# Side-chain swaps in a minibinder against a DUF3368 protein

The starting design was a helical minibinder of 76 residues that laid its second helix against a DUF3368 domain-containing protein from Nitrospirota, with support from its first and third helices. Every structure described here was modelled, and every binding outcome was predicted from those models rather than measured.

Target sequence: MRRRVIVNTSPLFYLHRVKYLECLERLYGEIIIPDAVVAELEEGKRSGEDVPQVSEYNWIKIKRVTIPAFIKIIPDLGLGEAEVLALGCEEVEPLLIIDDALARKIANLQKFKYTGTAGVLLKAKEEGHLTEIRSILERLKKSGFYLNNKLVTEILIIAGEGEKSGE

Starting binder: SREEIREEIQEYMREMYDRLDEDQQEYVDFMQGLNAEDNARLLEEFLERFMEENPDLSEEVQEYLDEIERLLEELQ

Predicted starting complex, target first:
């Protein structure tokens, strides 16, 4: 019944940093992350980064996966991305939450539905879990999430917060 | 049927996509990630802005885009 939602490291990290991680639960209920994503968050924690403690969230499930050969041979694909895509192959009609450009290209070729950190925030606004996305996008950028002005403009248009004539 | 139209749109999208350069493909992938629920109006708006940003698209790509826009209008 409910679509399986598989999440990579980047969306967990940045939603946590802007204090909207719990929107994942509100939008999707239970989410799934692979072992590689757990390992990447733990490495960030050891490096002093402000990362989510996965064990604090009973709606985050950890699943082990074996990476199929066709994903394994892709150069420059991170291990978290590879395992997210691999979990996608094990599910019927998954939703992948990924920010990485190469991972998105592969998801597109496999006809997986995907979104990312910005898409989660847009859907959260649409469902009434936040009021204004503009200030959250500014906090994302300050946290190191790269969004050029063209992409910010696209997000704001969709959110109904598009640019107004100055005056 | 509406489902057949949606499938045809996706086929033309794949054909167009395969003929784009890597930066163009990344932009399309980003916009598709903002439209995971396949809203036809949002797709139409994305494609209009894509064409504005890429005025020198090949005749073949433009033909795919024209057909996609025609099919999107049939859905609305």
């Amino acid at each position: 019944m409910r679509r399986r939602v598989i999440v990579n490291t980047s969306p967990l990290f940045y939603l946590h940093r802007v204090k909207y991680l719990e929107c994942l639960e509100r939008l999707y209920g239970e989410i799934i992350i692979p072992d590689a994503v757990v390992a990447e968050l733990e490495e960030g924690k050891r490096s002093g980064e402000d990362v989510p403690q996965v064990s604090e969230y009973n709606w985050i499930k950890i699943k082990r996966v074996t990476i199929p050969a066709f994903i394994k041979i892709i150069p420059d694909l991170g291990l978290g991305e590879a395992e997210v895509l691999a979990l996608g192959c094990e599910e019927v009609e998954p939703l992948l939450i990924i920010d990485d450009a190469l991972a998105r290209k592969i998801a597109n070729l496999q006809k997986f539905k995907y979104t990312g950190t910005a898409g989660v925030l847009l859907k959260a606004k649409e469902e009434g879990h936040l009021t204004e996305i503009r200030s959250i996008l500014e906090r994302l950028k300050k946290s190191g999430f790269y969004l050029n002005n063209k992409l910010v403009t696209e997000i704001l248009i969709i959110a109904g917060e598009g640019e107004k004539s100055g005056e | 049927s509406r489902e057949e139209i949606r499938e045809e749109i996706q086929e033309y999208m794949r054909e167009m996509y395969d003929r784009l350069d890597e930066d163009q493909q990344e932009y399309v992938d980003f916009m598709q990630g903002l439209n995971a629920e396949d809203n036809a109006r949002l797709l139409e708006e994305f494609l209009e802005r894509f064409m504005e940003e890429n005025p020198d698209l090949s005749e073949e790509v433009q033909e795919y885009l024209d057909e996609i826009e025609r099919l999107l209008e049939e859905l609305q």

The binder's Phe30, Leu34, Leu42 and Phe46 covered a hydrophobic patch that included the target's Leu122, Leu151, Ile155 and Ile158. Around it, binder acids paired with the target's Lys105, Lys113, Lys123 and Lys150, while binder Arg49 paired with target Glu154. This design served as the first running best.

## Aspartate 38 to tyrosine

The binder's Asp38, in a loop, formed a salt bridge with target Lys113. With tyrosine there, computed binding went down sharply. The ring settled against target Ile158, and the bridge to target Lys150 also disappeared. The new hydrophobic contact probably could not repay the lost charge pairs.

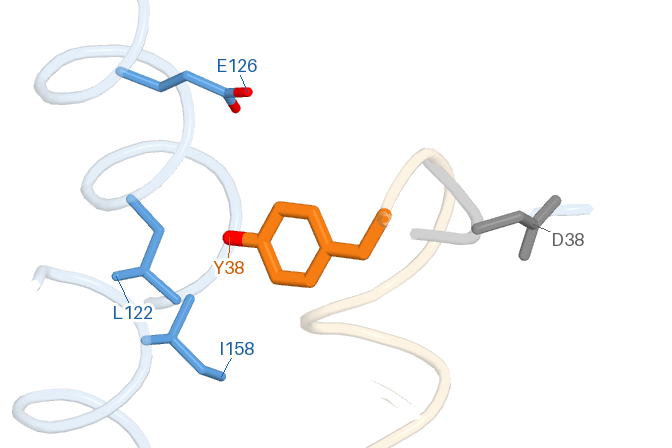
Aspartate 38 to tyrosine, with the old binder laid onto the new pose, the old side chain gray, the new one orange, and target Leu122, Glu126 and Ile158 blue. Dashes in these pictures mark polar contacts in a single prediction; the text follows the consensus of the predictions, so the two can differ.

## Glutamate 26 to arginine

Glu26, in the binder's second helix, only grazed target Ala101. The arginine variant was far less likely to bind, by the model, and had no reliable placement. A positive charge may have been unwelcome on this lysine-rich face.

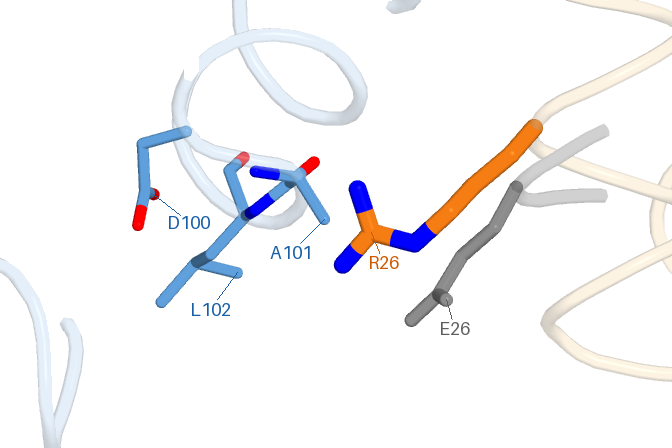
Glutamate 26 to arginine, laid onto the earlier pose beside target Asp100, Ala101 and Leu102.

## Glutamate 26 to leucine, alanine 36 to phenylalanine, glutamate 53 to isoleucine

The binder's Glu26 and Ala36 lightly touched the target, the latter near target Tyr114 and Thr115, while third-helix Glu53 bridged to target Lys150. The predicted effect of making all three hydrophobic was strongly negative. No dependable complex emerged, so crowding at position 36 could not be separated from the loss of the acids.

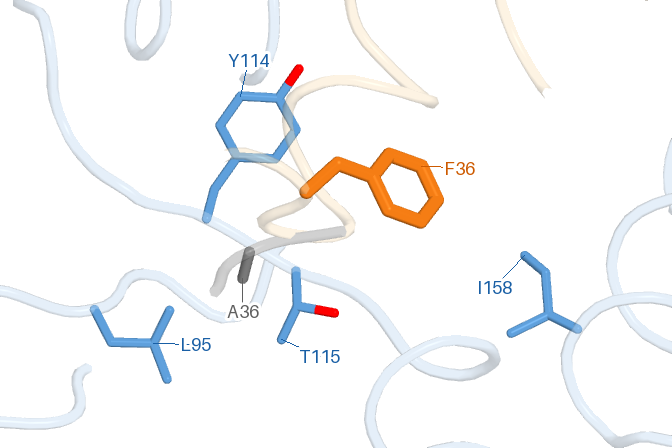
Alanine 36 to phenylalanine, laid onto the earlier pose near target Leu95, Tyr114, Thr115 and Ile158.

## Phenylalanine 30 to tyrosine, leucine 42 to methionine, glutamate 53 to tryptophan

The binder's Phe30 rested on target Leu151 and Ile155, its Leu42 on target Ile158, and its Glu53 on target Lys150. Together, these swaps were expected to reduce affinity greatly. The binder's position became uncertain. Burying a hydroxyl in the hydrophobic patch was one plausible cost, though no swap was isolated.

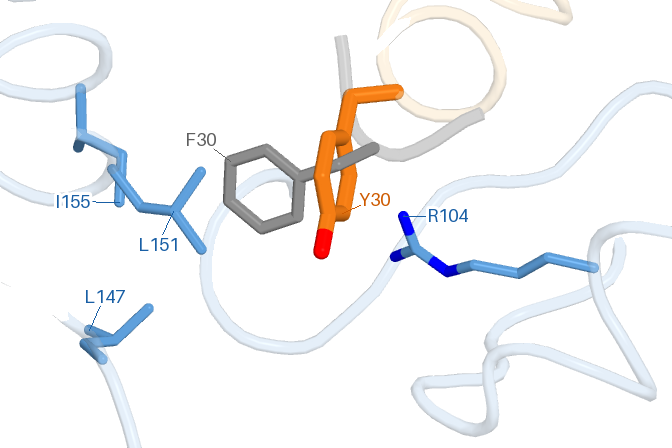
Phenylalanine 30 to tyrosine, laid onto the earlier pose among target Arg104, Leu147, Leu151 and Ile155.

## Glutamine 25 to aspartate

Gln25, on the binder's second helix, hydrogen-bonded to target Lys105. Computed binding fell steeply with aspartate, and no trustworthy pose remained. An acid might seem a natural partner for lysine, but the target's Asp99 and Asp100 also lay nearby and may have repelled it.

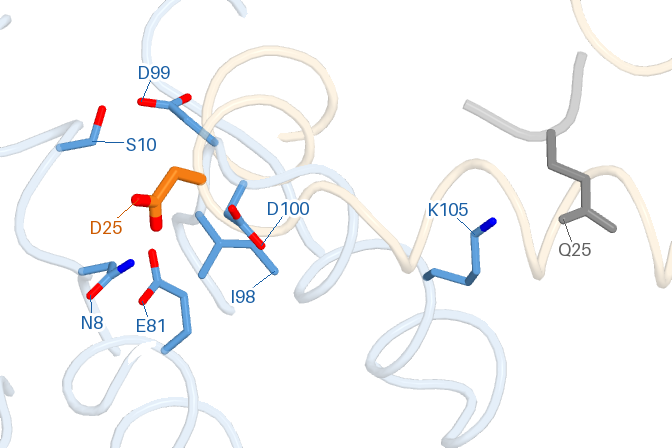
Glutamine 25 to aspartate, laid onto the earlier pose near target Glu81, Asp99, Asp100 and Lys105.

## Leucine 34 to tyrosine

The binder's Leu34 nestled among target Ala118, Leu122, Ile155 and Ile158. Tyrosine made the design much less likely to bind, by the model. The binder shifted and the ring merely skimmed the patch, suggesting that it did not fit. New salt bridges to target Lys111 and Arg104 apparently could not compensate.

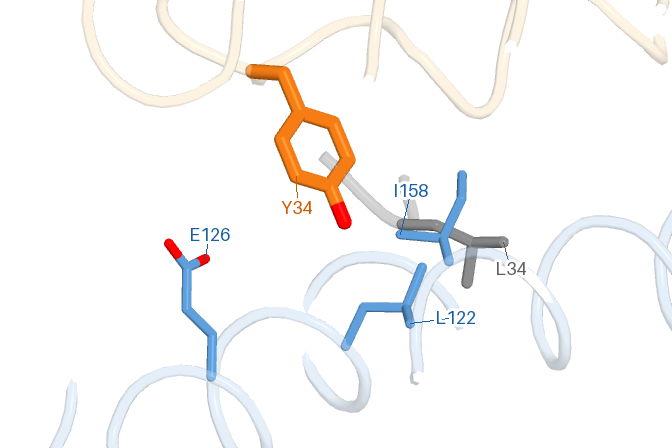
Leucine 34 to tyrosine, with the old binder laid onto the new pose beside target Leu122, Glu126 and Ile158.

## Leucine 42 to glycine

From the binder's third helix, Leu42 leaned on target Ile158. The swap to glycine had a large negative predicted effect. The position lost steady contact, and the salt bridges to target Lys113 and Lys123 vanished too. Glycine removed hydrophobic surface and may also have loosened the helix.

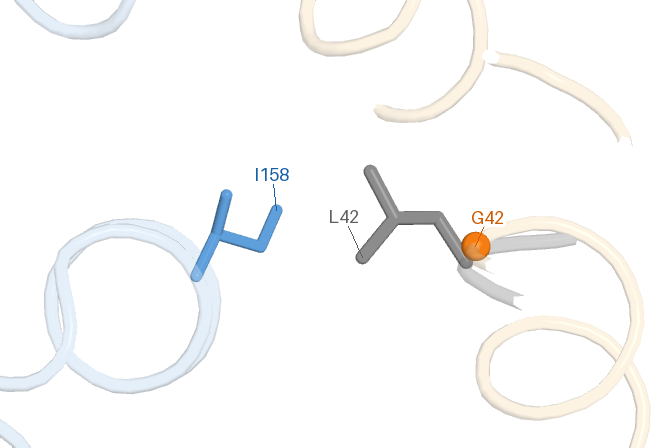
Leucine 42 to glycine beside target Ile158.

## Tyrosine 17 to phenylalanine

Tyr17, in the binder's first helix, brushed target Lys105 and Asn108. Removing its hydroxyl left computed binding about the same, and the swap was not kept. Phenylalanine made no lasting contact, while binder Asp29 traded target Tyr114 for Arg104. The hydroxyl seemed to matter little in this pose.

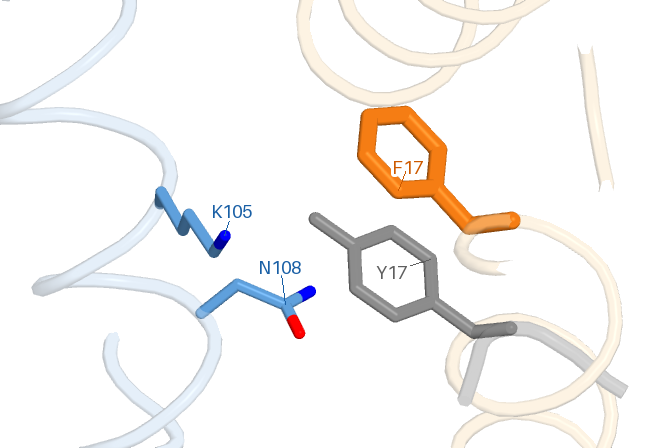
Tyrosine 17 to phenylalanine near target Lys105 and Asn108.

## Leucine 34 to histidine

This variant again replaced the binder leucine lying between target Ala118, Leu122, Ile155 and Ile158. It was expected to reduce affinity severely. The pose moved, and histidine kept only target Leu122 as a partner. As with tyrosine, a flat, partly polar ring appeared a poor substitute for a branched aliphatic chain.

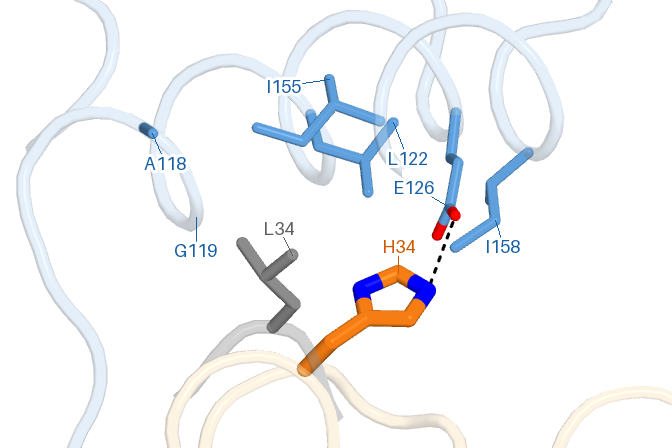
Leucine 34 to histidine among target Ala118, Leu122, Ile155 and Ile158.

## Tyrosine 17 to leucine, glutamate 22 to aspartate, glutamine 25 to glutamate

All three binder residues met target Lys105: Tyr17 faintly, Glu22 by a salt bridge and Gln25 by a hydrogen bond. Computed binding dropped a long way, and the model could not settle on a complex. An acid at position 25 was again suspect, although the other swaps may have contributed.

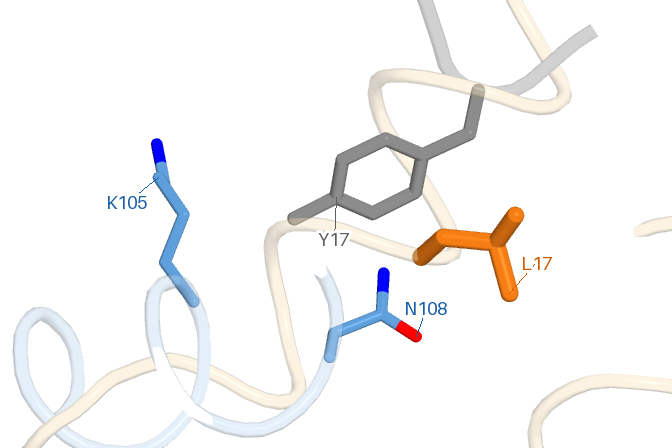
Tyrosine 17 to leucine, laid onto the earlier pose by target Lys105 and Asn108.

## Glutamate 22 to tyrosine

Glu22, early in the binder's second helix, paired with target Lys105. The predicted effect of tyrosine was roughly neutral, so the running best stood. The ring lay against the same lysine, suggesting that packing could stand in for this salt bridge.

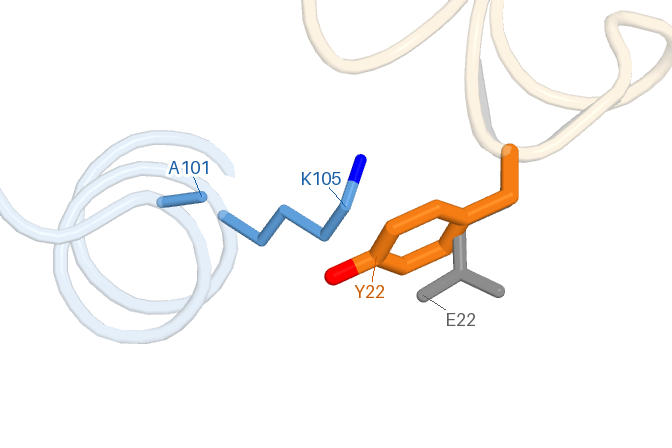
Glutamate 22 to tyrosine near target Ala101 and Lys105.

## Glycine 33 to tyrosine

The binder's Gly33 linked the second helix to target Thr115 through a backbone hydrogen bond. By the model, the tyrosine variant was far less likely to bind. It had no convincing pose, probably because such a close approach left no room for a ring.

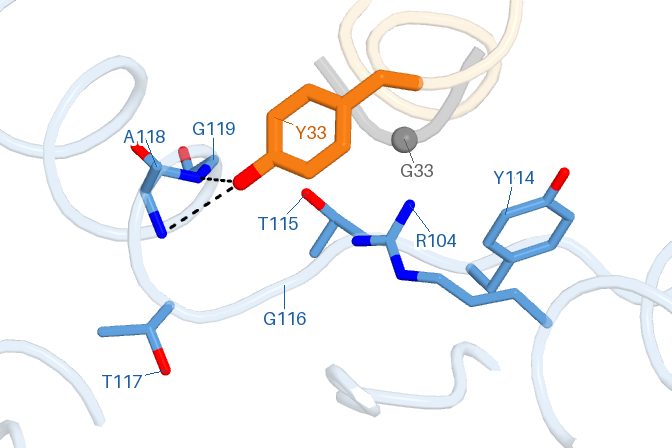
Glycine 33 to tyrosine beside target Arg104 and the stretch from Tyr114 to Gly119.

## Alanine 36 to leucine

Ala36, late in the binder's second helix, just reached target Leu95, Lys113, Tyr114 and Thr115. Leucine was expected to reduce affinity. It touched target Ile158 instead, and the binder's Glu37 and Asp38 lost their salt bridges. The extra bulk may have displaced those neighbours.

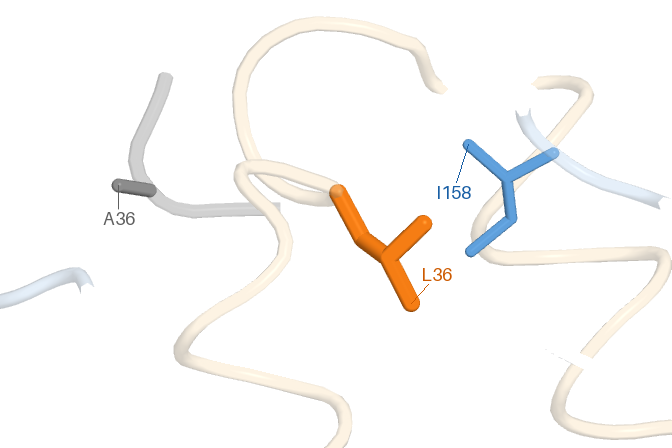
Alanine 36 to leucine, with the old binder laid onto the new pose next to target Ile158.

## Aspartate 29 to serine

Asp29, midway along the binder's second helix, made a backbone hydrogen bond with target Tyr114. With serine, computed binding went up, and this variant became the running best. Ser29 lay against target Arg104 and made a backbone hydrogen bond to it, while binder Gln32 gained packing and a hydrogen bond with target Tyr114. The smaller, neutral side chain may have let the helix seat more snugly.

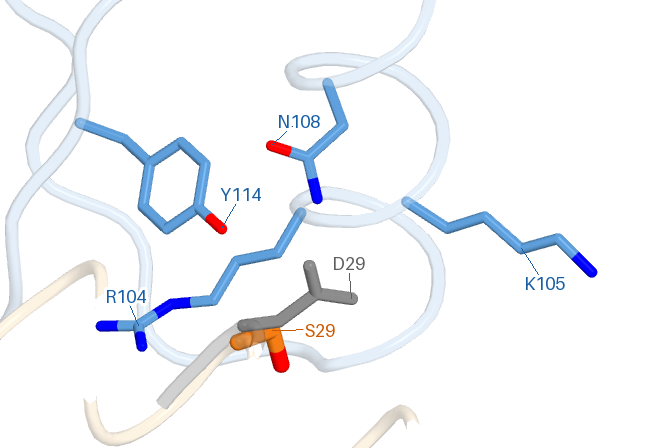
Aspartate 29 to serine among target Arg104, Lys105, Asn108 and Tyr114.

## Glutamine 24 to glycine

In the Ser29 design, Gln24 of the binder's second helix had no stable contact with the target. The predicted effect of glycine was positive, and the swap was carried forward. Gly24 made no steady contact either, but the pose shifted. Binder Glu7 gained a salt bridge to target Lys113, while binder Tyr27 lost its hydrogen bond to target Glu154. Local contacts did not explain the gain, though added backbone freedom may have allowed the move.

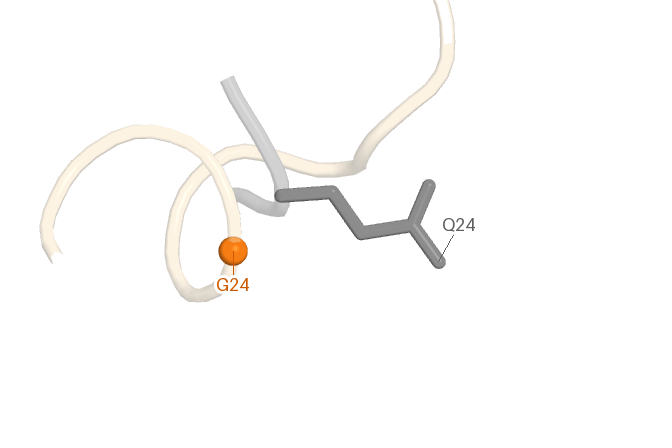
Glutamine 24 to glycine, with no target residue close enough to draw.

## Glutamate 37 to histidine, asparagine 39 to serine, serine 58 to proline

The binder's Glu37 now packed and hydrogen-bonded with target Tyr28 and Lys123. In the binder's loops, Asn39 grazed target Lys123 and Ser58 had no regular partner. The triple variant was more likely to bind, by the model, and became the running best. His37 kept the glutamate's contacts and added target Thr115, Ser39 hydrogen-bonded to target Glu126, and Pro58 stayed out of contact. Either new contact or a stiffer loop could have helped, so no single swap earned the credit.

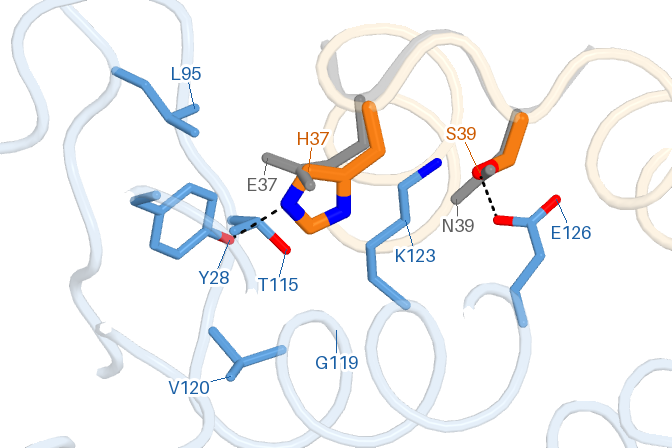
Glutamate 37 to histidine and asparagine 39 to serine near target Tyr28, Thr115, Lys123 and Glu126.

## Glutamine 10 to leucine, glutamate 26 to aspartate, glutamate 45 to tyrosine

In the running best, binder Glu26 hydrogen-bonded to target Tyr146 and Asn148, while binder Gln10 and Glu45 skimmed target Lys113 and Ile158, respectively. These swaps sent computed binding sharply down. Leu10 packed against target Lys113 and Tyr45 against target Glu154 and Ile158, but Asp26 lost the hydrogen bonds. Its shorter reach was a plausible cause, though it was not tested alone.

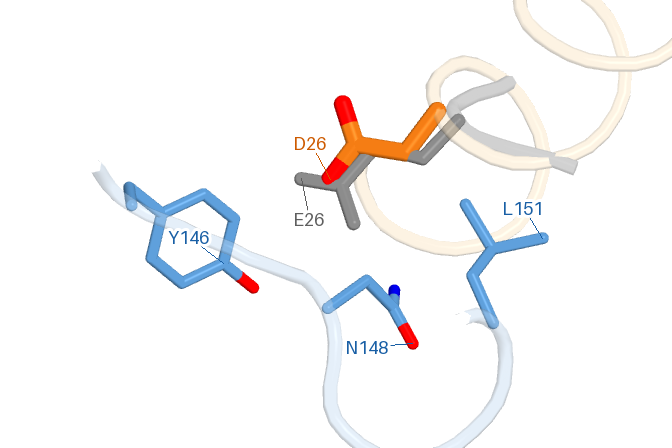
Glutamate 26 to aspartate near target Tyr146, Asn148 and Leu151.

## Glutamate 26 to glutamine

Here only the binder's Glu26 changed, the partner of target Tyr146 and Asn148. Glutamine was expected to leave affinity about unchanged and was not adopted. It retained the hydrogen bond to target Asn148, suggesting that length and hydrogen bonding mattered more than negative charge.

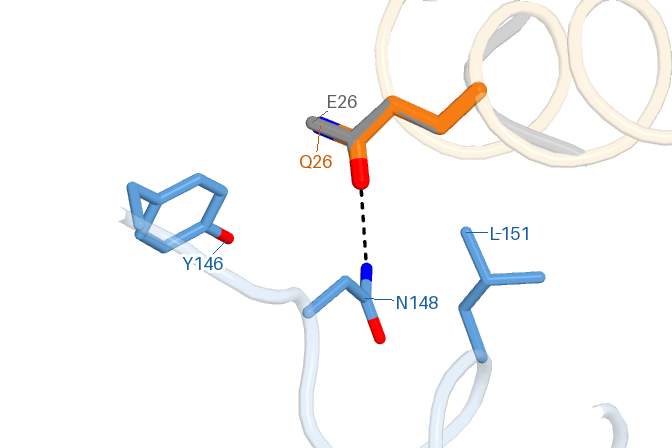
Glutamate 26 to glutamine near target Tyr146, Asn148 and Leu151.

## The final design and what the predictions favored

The overall best combined glutamine 24 to glycine, aspartate 29 to serine, glutamate 37 to histidine, asparagine 39 to serine and serine 58 to proline. By the model, it was far more likely to bind than the start, and its interface was predicted with confidence.

Final binder: SREEIREEIQEYMREMYDRLDEDGQEYVSFMQGLNAHDSARLLEEFLERFMEENPDLPEEVQEYLDEIERLLEELQ

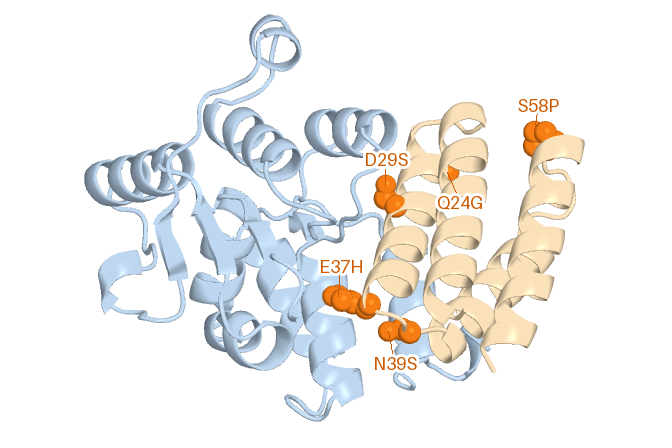
The final complex, with the target pale blue, the binder pale orange and the side chains that differ from the start as orange spheres.

The predictions favored hydrophobic cover for the target's Leu122, Leu151, Ile155 and Ile158, finally supplied by binder Tyr27, Phe30, Leu42 and Phe46. Around that core, they favored a small neutral residue at binder position 29, near target Arg104 and Tyr114, and glutamate or glutamine at 26 to reach target Asn148. The binder's Gln32, His37 and Ser39 added hydrogen bonds, while its Glu7 and Arg49 paired with target Lys113 and Glu154. Glycine was preferred to glutamine at binder position 24 despite making no steady contact.

In the starting pose, the predictions also favored keeping binder Gly33 and Ala36 small, Leu34 aliphatic and Asp38 in place, although Gly33, Leu34 and Asp38 were not among the main final contacts. They disfavored polar rings at binder position 34, aspartate at 25, arginine at 26 and glycine at 42, and they did not reward extra packing that came at the cost of several polar contacts.